The target is a metallo-beta-lactamase domain-containing protein from Chloroflexota.

Target sequence: MSYLMLLGTGTCQIELERRASSVLLQLAGLPILFDCGRGISQRLTEVGLNPNALEHIVISHFHPDHVSDLIPLLHAGAWSRRQPRKYDLHLYGPPGLQRLIDGLMRLFSPHSFRQPHYQILVHEITEDAFQIGPYLFDFIELPPAGNHGLRFSWQGQRYAITGDSSFHEQERLFLQGVDLAIIDSGHLSDDEIIQLAAATQVRTLVCSHLYRELDVVRLQERARAEGYRGTIIVGRDLMTFVLPDE

Starting minibinder: SEEVFNYPGDTPETELKAIEMLMELMRKRSGKGNIQVDFEDVKKEVRKMAFEKGLKFSELEKELKALQ

Predicted complex (target, then binder):
Amino acid sequence: MSYLMLLGTGTCQIELERRASSVLLQLAGLPILFDCGRGISQRLTEVGLNPNALEHIVISHFHPDHVSDLIPLLHAGAWSRRQPRKYDLHLYGPPGLQRLIDGLMRLFSPHSFRQPHYQILVHEITEDAFQIGPYLFDFIELPPAGNHGLRFSWQGQRYAITGDSSFHEQERLFLQGVDLAIIDSGHLSDDEIIQLAAATQVRTLVCSHLYRELDVVRLQERARAEGYRGTIIVGRDLMTFVLPDE
Amino acid sequence: SEEVFNYPGDTPETELKAIEMLMELMRKRSGKGNIQVDFEDVKKEVRKMAFEKGLKFSELEKELKALQ
């Protein structure tokens, strides 16, 4: 099974309908989590996944609304009475990720986050690409400094997640030739979203990281008037894009 | 309101597998490469189908797989 699921489409705002940022990539039965914001450890159980069986987490940057549920996730992995973690956890992210994890380990009581029978393995990505299993991902810094986007190909189509990107030429270049992109709409004005859509012609532009309600009908109309031929979607928690299988 | 079915042998994991199988069947029958769904809507349909057929989620998964 292959799909992308918006586990959380919110921000640092504490809201009823939106958890903080996370996208689940299910690629031919391999779950990969992109960001782990507030409420995501619980969201995983709500969709029928065992959080303690998750082996791969990618972190875009170190704002709390993208990492804060690492705390409950690591603690439950070590100390859950039911189905504790059995396998290594691989964390991928930009330089500084090891310092973040070491800091978490120091701030809490000893042994809160690990057990001797598995490892928590940190991979600081310094190149523009890395692998998880057989799958290759582009991992590209997108302004503001420290934020990273994730991009990959699947069955002849290209997919991208921008993290908390600003409106910039580097974001435009990152989205060239992308078929479906999940973007930060909370740090972009309506005009910037429209300009990004028209400049990149991404076939499906999914607005996530929402600080405000978006009028998708008006956005779509305005983007079409600027020559955009694709579709703008306003993301919601648990919105799912089912991909072709292998 | 949402119905919850407690059939012996049903777990959150077996429910997810049935939901995933229905999502794939929906994609194949659409004739499209990708489709968008609401996960909660598919979950409700899986629960309804399992209830109406008197099936565990694992049995429903097998039936959905056979329809592909």
């Amino acid at each position: 099974m292959s799909y992308l699921m918006l586990l959380g489409t919110g921000t640092c705002q504490i809201e009823l309908e939106r958890r903080a940022s996370s996208v689940l990539l299910q690629l031919a039965g391999l779950p990969i989590l992109f960001d782990c914001g507030r409420g995501i450890s619980q969201r995983l159980t709500e969709v029928g996944l065992n959080p303690n069986a998750l082996e791969h987490i990618v972190i875009s940057h170190f704002h709390p609304d993208h990492v804060s549920d690492l705390i409950p996730l690591l603690h439950a992995g070590a100390w859950s009475r039911r189905q504790p973690r059995k396998y290594d956890l691989h964390l991928y992210g930009p330089p500084g990720l090891q310092r973040l994890i070491d800091g978490l380990m120091r701030l809490f009581s000893p042994h809160s986050f690990r057990q001797p029978h598995y490892q928590i393995l940190v991979h600081e990505i310094t190149e523009d690409a890395f692998q998880i299993g057989p799958y290759l991902f582009d991992f590209i810094e997108l302004p503001p400094a420290g934020n990273h986007g994730l991009r990959f190909s699947w069955q002849g189509q290209r997919y991208a997640i921008t993290g908390d990107s600003s409106f910039h030429e580097q974001e435009r270049l990152f989205l060239q030739g992308v078929d479906l992109a999940i973007i930060d709409s909370g740090h972009l004005s309506d005009d910037e979203i429209i300009q990004l859509a028209a400049a990149t012609q991404v076939r499906t532009l999914v607005c996530s990281h929402l600080y405000r309600e978006l009028d998708v009908v008006r956005l779509q109309e305005r983007a079409r008037a600027e020559g955009y031929r694709g579709t703008i979607i306003v993301g919601r928690d648990l919105m799912t894009f089912v991909l072709p299988d292998e | 309101s949402e119905e919850v079915f407690n059939y012996p042998g049903d777990t959150p994991e077996t429910e997810l597998k049935a939901i995933e199988m229905l999502m794939e069947l929906m994609r194949k029958r659409s004739g499209k490469g990708n489709i968008q769904v609401d996960f909660e809507d598919v979950k409700k349909e899986v629960r309804k189908m399992a209830f109406e057929k008197g099936l565990k989620f694992s049995e429903l998964e097998k039936e959905l797989k056979a329809l592909q």

All the structures and binding effects described here are computational predictions, not measurements.

## Round 1: N34->D

Is the binder's N34->D variant predicted to bind the target more strongly?

Result: No, it appears to bind more weakly, so the starting design remains the parent, the best design so far. In a binder loop, N34 hydrogen-bonds to the target's Q157 and Y159 and rests against L243. Aspartate keeps the Y159 bond and gains a salt bridge to target R203, but loses the other contacts, and binder R27 also stops packing against L243. The new charge pair apparently cannot cover those losses.

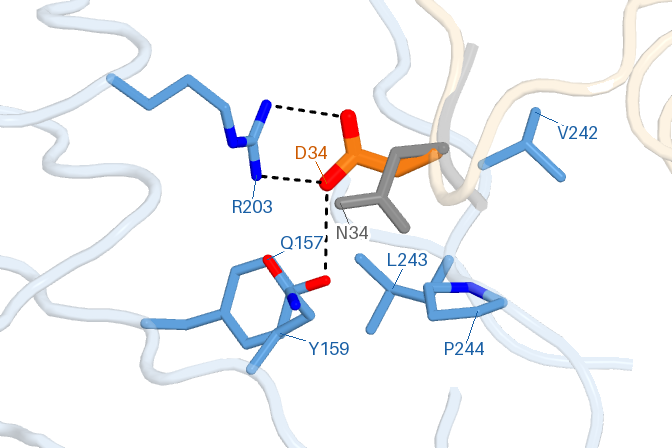
N34->D, with the old side chain in gray, the new one in orange and target residues, including Q157, Y159, R203 and L243, in blue. Here and below, any dashes link polar atoms that lie close in one sampled model; the description keeps to bonds found in a majority of the models.

## Round 2: L16->T

How does predicted affinity change with L16->T?

Result: It falls, and the parent stays. L16, in the binder's first helix, lies against the target's G48 and L49. Threonine trades that packing for a hydrogen bond to the backbone of target V47, while binder R27 loses its bond to the target's L243 backbone. A short polar side chain seems a poor substitute for leucine's nonpolar reach.

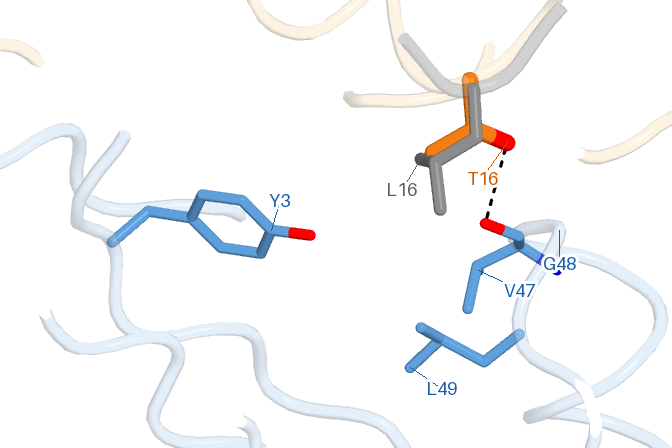
L16->T beside target residues V47, G48 and L49.

## Round 3: F39->E

Does F39->E reduce the binder's predicted affinity?

Result: Yes, sharply, so F39 stays. From the binder's second helix, its ring contacts the target's M5, V47 and L238, and its backbone hydrogen-bonds to that of L238. The glutamate variant cannot be placed reliably on the target, so its contacts are unknown. The likely problem is putting a charge where an aromatic ring covers a hydrophobic patch.

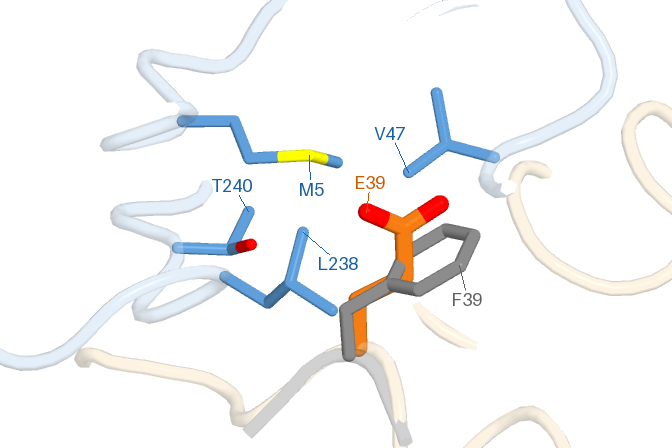
F39->E, overlaid on the parent's pose, with target residues M5, V47, L238 and T240.

## Round 4: I35->W

What does I35->W do to predicted affinity?

Result: It greatly reduces it, and the mutation is dropped. I35 sits in the binder's strand, where it meets target V242 through both a backbone hydrogen bond and side-chain packing. With tryptophan, no dependable bound arrangement emerges. The large ring may be too bulky to let the two backbones pair.

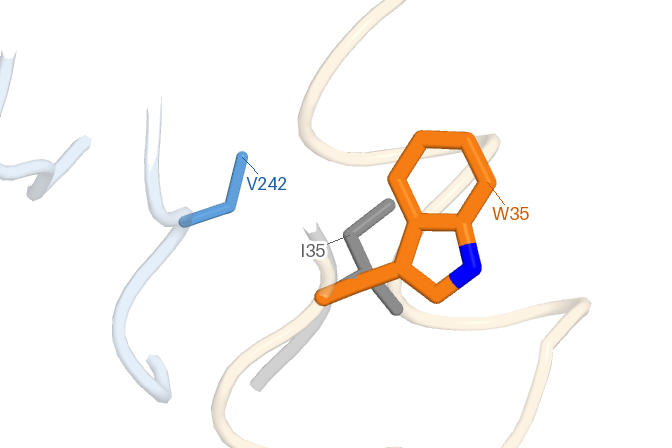
I35->W next to target residue V242.

## Round 5: L16->I

Is the L16->I variant expected to bind more tightly?

Result: No, it is predicted to bind far more weakly, so leucine stays. The parent's contact with target G48 and L49 gives way to a complex too uncertain to interpret. Isoleucine is also hydrophobic, which points to shape: like threonine, it branches close to the backbone, and that may suit this helical site poorly. The contacts do not explain why its penalty is so large.

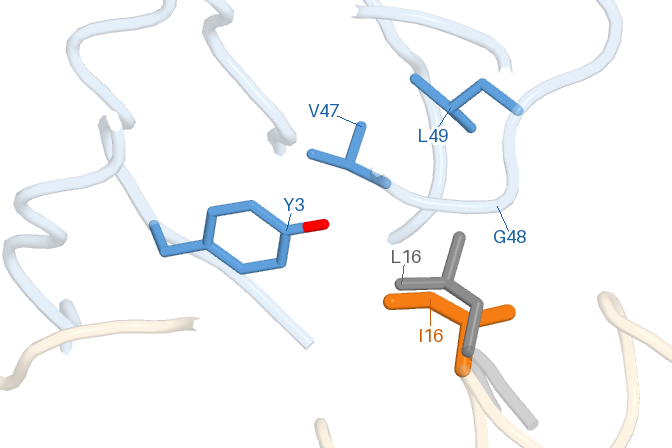
L16->I with target residues Y3, V47, G48 and L49.

## Round 6: K43->R

What change in predicted affinity follows from K43->R?

Result: Predicted affinity rises, and this variant becomes the parent. K43, in the binder's second helix, only grazes target E46, whereas arginine hydrogen-bonds to that residue's backbone. Both side chains are positive, so the gain plausibly comes from arginine's longer reach and broader hydrogen-bonding tip.

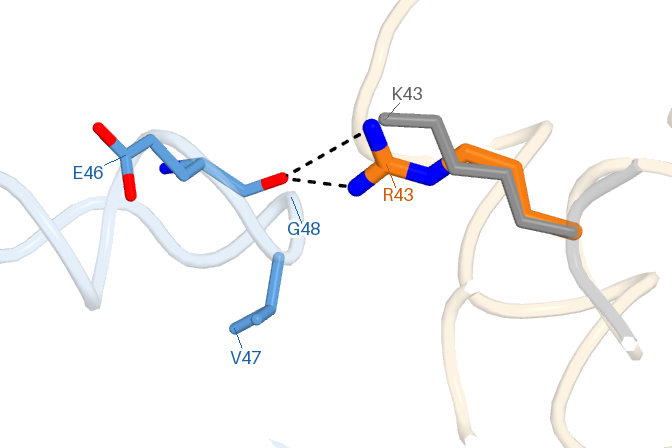
K43->R near target residues E46, V47 and G48.

## Round 7: I35->E

Does I35->E weaken predicted binding?

Result: Yes, it does, and the parent keeps I35. Glutamate preserves the backbone hydrogen bond to target V242 but loses the side-chain packing. A charge beside that nonpolar valine is probably unfavorable, and glutamate is also less inclined than isoleucine to form a strand.

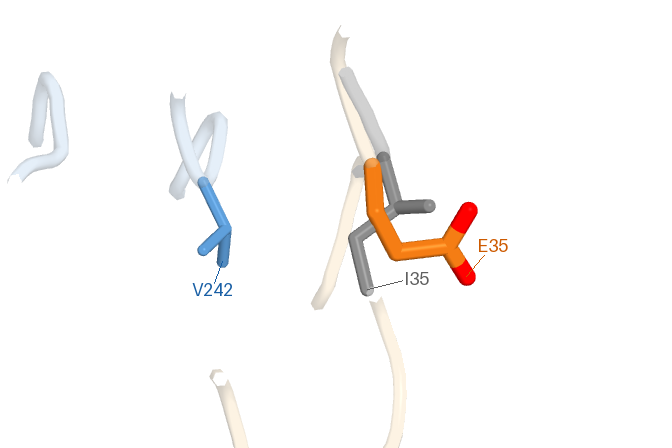
I35->E beside target residue V242.

## Round 8: E20->L

What effect does E20->L have on modelled affinity?

Result: It leaves it about the same, so E20 stays. In the binder's first helix, E20 touches the target's M1 and Y3 and hydrogen-bonds to Y3. Leucine touches both without the bond, and binder M23 loses its contact with Y3. Covering this surface may matter more than the polar link, or better nonpolar contact may offset the losses.

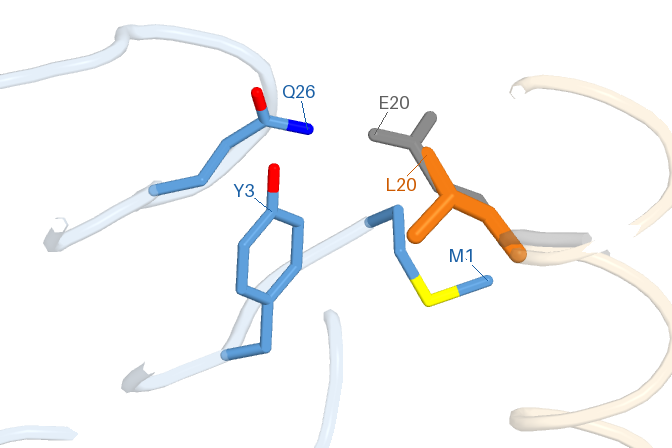
E20->L with target residues M1, Y3 and Q26.

## Round 9: M23->N

Is the M23->N variant predicted to hold the target more firmly?

Result: No, it appears to bind much more weakly and is set aside. M23 reaches from the binder's first helix to the target's Y3, T240 and V242. The asparagine variant has no trustworthy placement on the target. A shorter, polar side chain probably cannot fill the space that flexible, nonpolar methionine occupies against these strands.

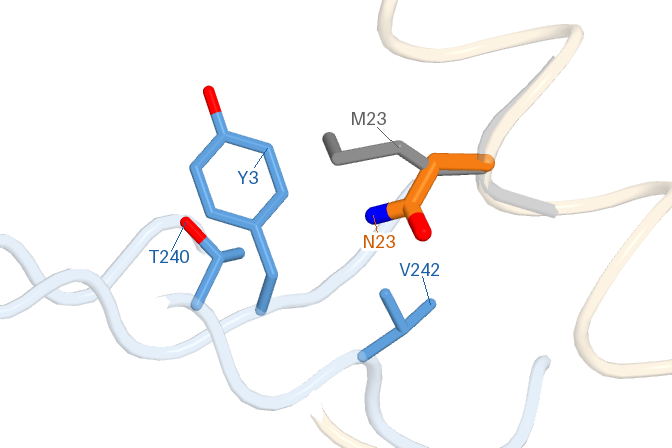
M23->N, overlaid on the parent's pose, with target residues Y3, T240 and V242.

## Round 10: E24->H

How does predicted affinity respond to E24->H?

Result: It rises, and H24 joins R43 in the parent. E24, in the binder's first helix, rests on target M1 but sits close to another negative charge, target D245. Histidine keeps the M1 contact and hydrogen-bonds to D245. Relief of the repulsion, the new bond or both could account for the gain.

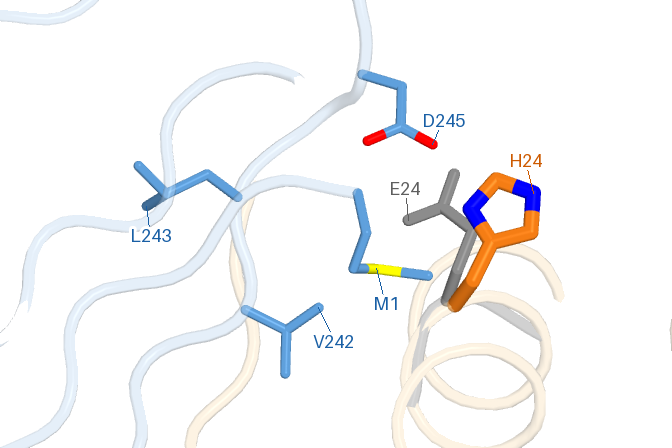
E24->H near target residues M1 and D245.

## Round 11: I35->V

Does I35->V lower the computed affinity?

Result: No, it leaves it much as it is, and the parent is unchanged. Valine keeps the backbone bond to target V242 while giving up the side-chain contact. Glutamate loses that same contact and fares worse, which suggests that its penalty comes from charge or strand preference more than from missing packing.

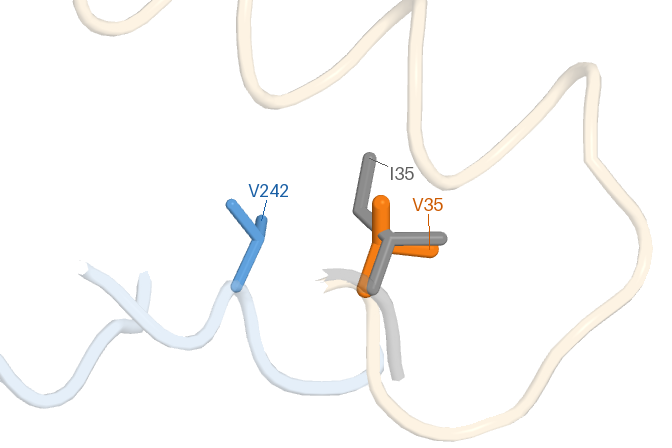
I35->V next to target residue V242.

## Round 12: E40->W

What does E40->W do to predicted binding?

Result: Very little, so E40 stays. This residue in the binder's second helix leans on target L238. Tryptophan keeps that contact and also reaches target E46, but binder R43 loses its hydrogen bond to the E46 backbone. The gain and the loss may simply cancel.

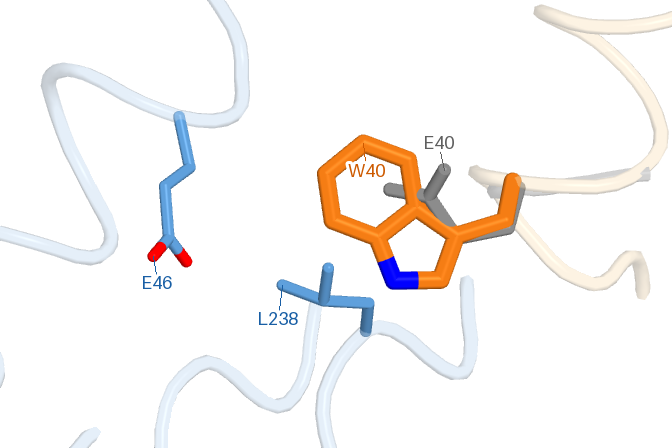
E40->W with target residues E46 and L238.

## Round 13: I35->T

Is the I35->T variant predicted to bind more strongly?

Result: No, it appears comparable, and I35 remains. Threonine holds the backbone bond to target V242 without isoleucine's packing, while binder N34 picks up a contact with target L180. Isoleucine, valine and threonine all branch at the beta carbon and favor strands, so that shared shape may be what this position needs.

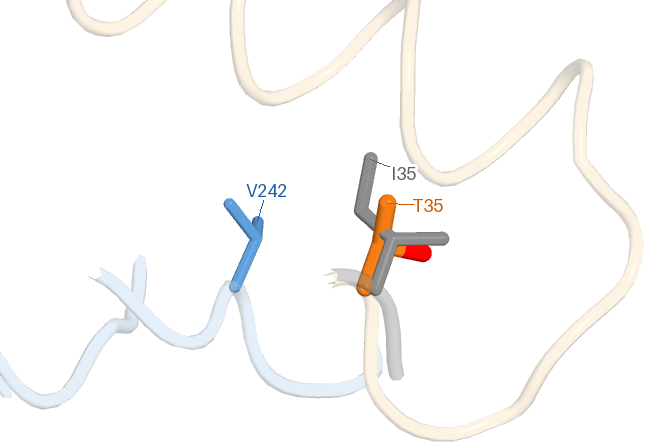
I35->T beside target residue V242.

## Round 14: N34->M

What happens to predicted affinity with N34->M?

Result: It rises, and M34 is carried forward with H24 and R43. In the parent, N34 hydrogen-bonds to the target's Q157 and Y159 and lies against the latter. Methionine gives these up and settles onto target L180 and F241. Together with the aspartate result, this suggests that the loop gains more from nearby hydrophobic surface than from polar partners.

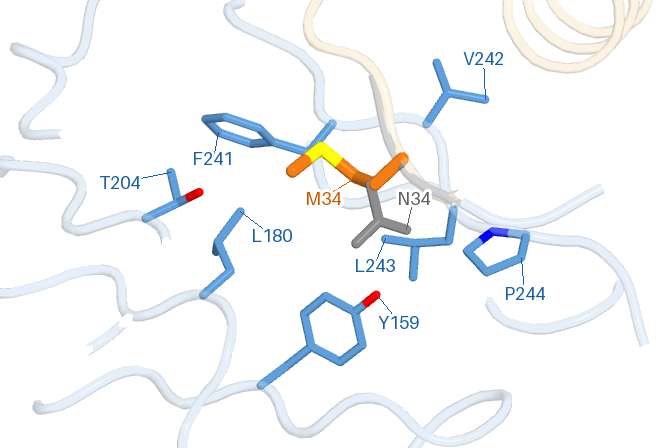
N34->M among target residues including Y159, L180 and F241.

## Round 15: H24->K

Does H24->K reduce the expected affinity?

Result: No, it stays about level, and the parent keeps H24. Lysine contacts the target's M1 and D245, as histidine does, but lacks the hydrogen bond to D245. Binder M23 also gains a contact with M1. Removing glutamate's negative charge may therefore be the main benefit at position 24, although lysine's positive charge could be compensating for the missing bond.

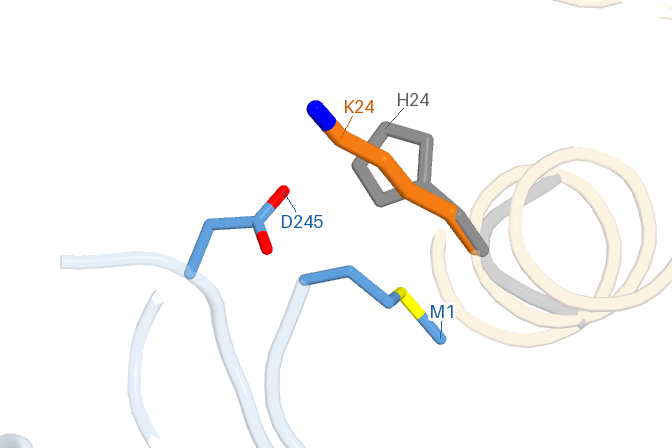
H24->K with target residues M1 and D245.

## Round 16: D38->W

What effect does D38->W have on predicted affinity?

Result: It leaves it essentially alone, so D38 stays. In the parent, this strand residue only brushes target L238. Tryptophan lies against the target's R236 and M239 instead. The contacts do not reveal why the added packing brings no benefit.

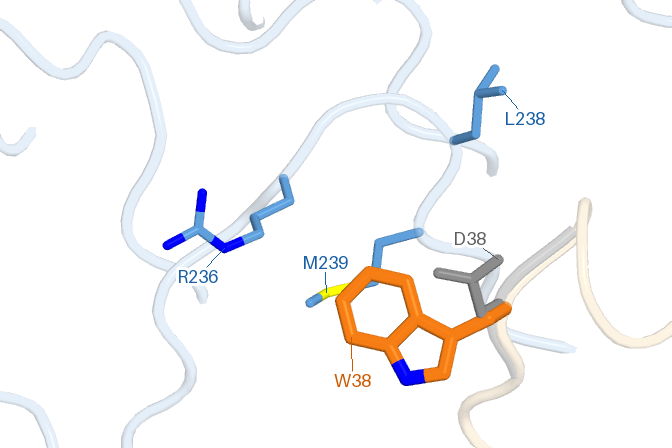
D38->W near target residues R236, L238 and M239.

## Round 17: R27->I

Is the R27->I variant modelled as a tighter binder?

Result: No, it appears comparable, and R27 is retained. From the binder's first helix, arginine lies along the target's V242, L243 and P244 and hydrogen-bonds to the L243 backbone. Isoleucine keeps the packing without the bond, and binder M23 loses touch with target T240. Much of arginine's contribution here may come from its nonpolar stem.

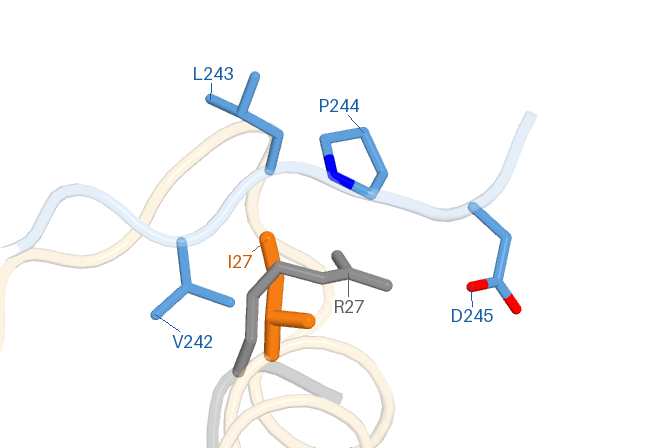
R27->I alongside target residues V242, L243 and P244.

## Round 18: V37->T

How does V37->T change predicted affinity?

Result: Predicted affinity holds steady, and the parent stands. V37, in the binder's strand, makes a backbone hydrogen bond with target T240 and nestles against T240 and V242. Threonine loses only the V242 contact. As at position 35, a beta-branched replacement that preserves backbone pairing seems to be enough.

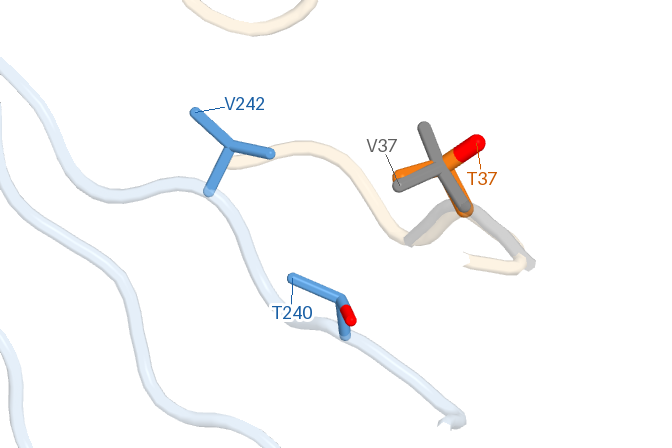
V37->T with target residues T240 and V242.

## The best design

The best design of the series carries E24->H, N34->M and K43->R. It ranks far above the starting design in predicted binding, and its interface is modelled with confidence.

Final sequence: SEEVFNYPGDTPETELKAIEMLMHLMRKRSGKGMIQVDFEDVRKEVRKMAFEKGLKFSELEKELKALQ

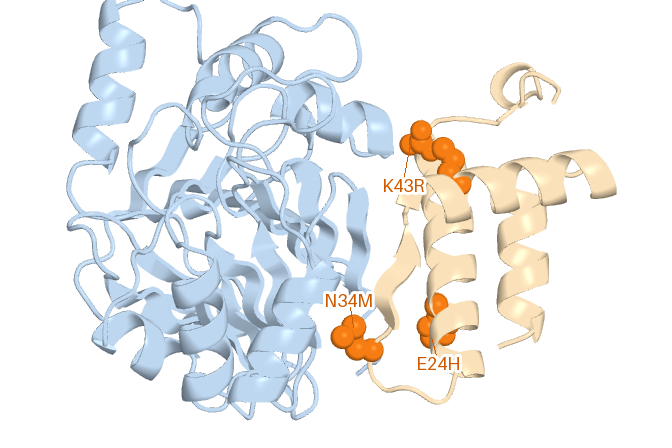
The whole final complex, with the target in pale blue, the binder in pale orange and the side chains that differ from the start as orange spheres.

## What this target wants from a binder

The predictions favor a binder that pairs its backbone with the target's V242, T240 and L238, through binder positions 35, 37 and 39. Beta-branched side chains suit 35 and 37, where even threonine is tolerated. Tryptophan and glutamate are best avoided at 35.

Around that pairing, the predictions favor well-fitted hydrophobic side chains: binder F39 against target M5, V47 and L238, binder M23 against target Y3, T240 and V242, and binder L16 against target G48 and L49. The polar replacements tried at these sites all lower predicted affinity, and at 16 even isoleucine is very costly. At binder position 34, methionine reaching target L180 and F241 is preferred to asparagine or aspartate.

Among the polar contacts, the predictions favor arginine at binder position 43, within reach of the target's E46 backbone. Binder positions 20, 27, 38 and 40 each accept the hydrophobic replacement tried, without a gain. At binder position 24, histidine or lysine is preferred, and the thing to avoid is a negative charge facing the target's D245.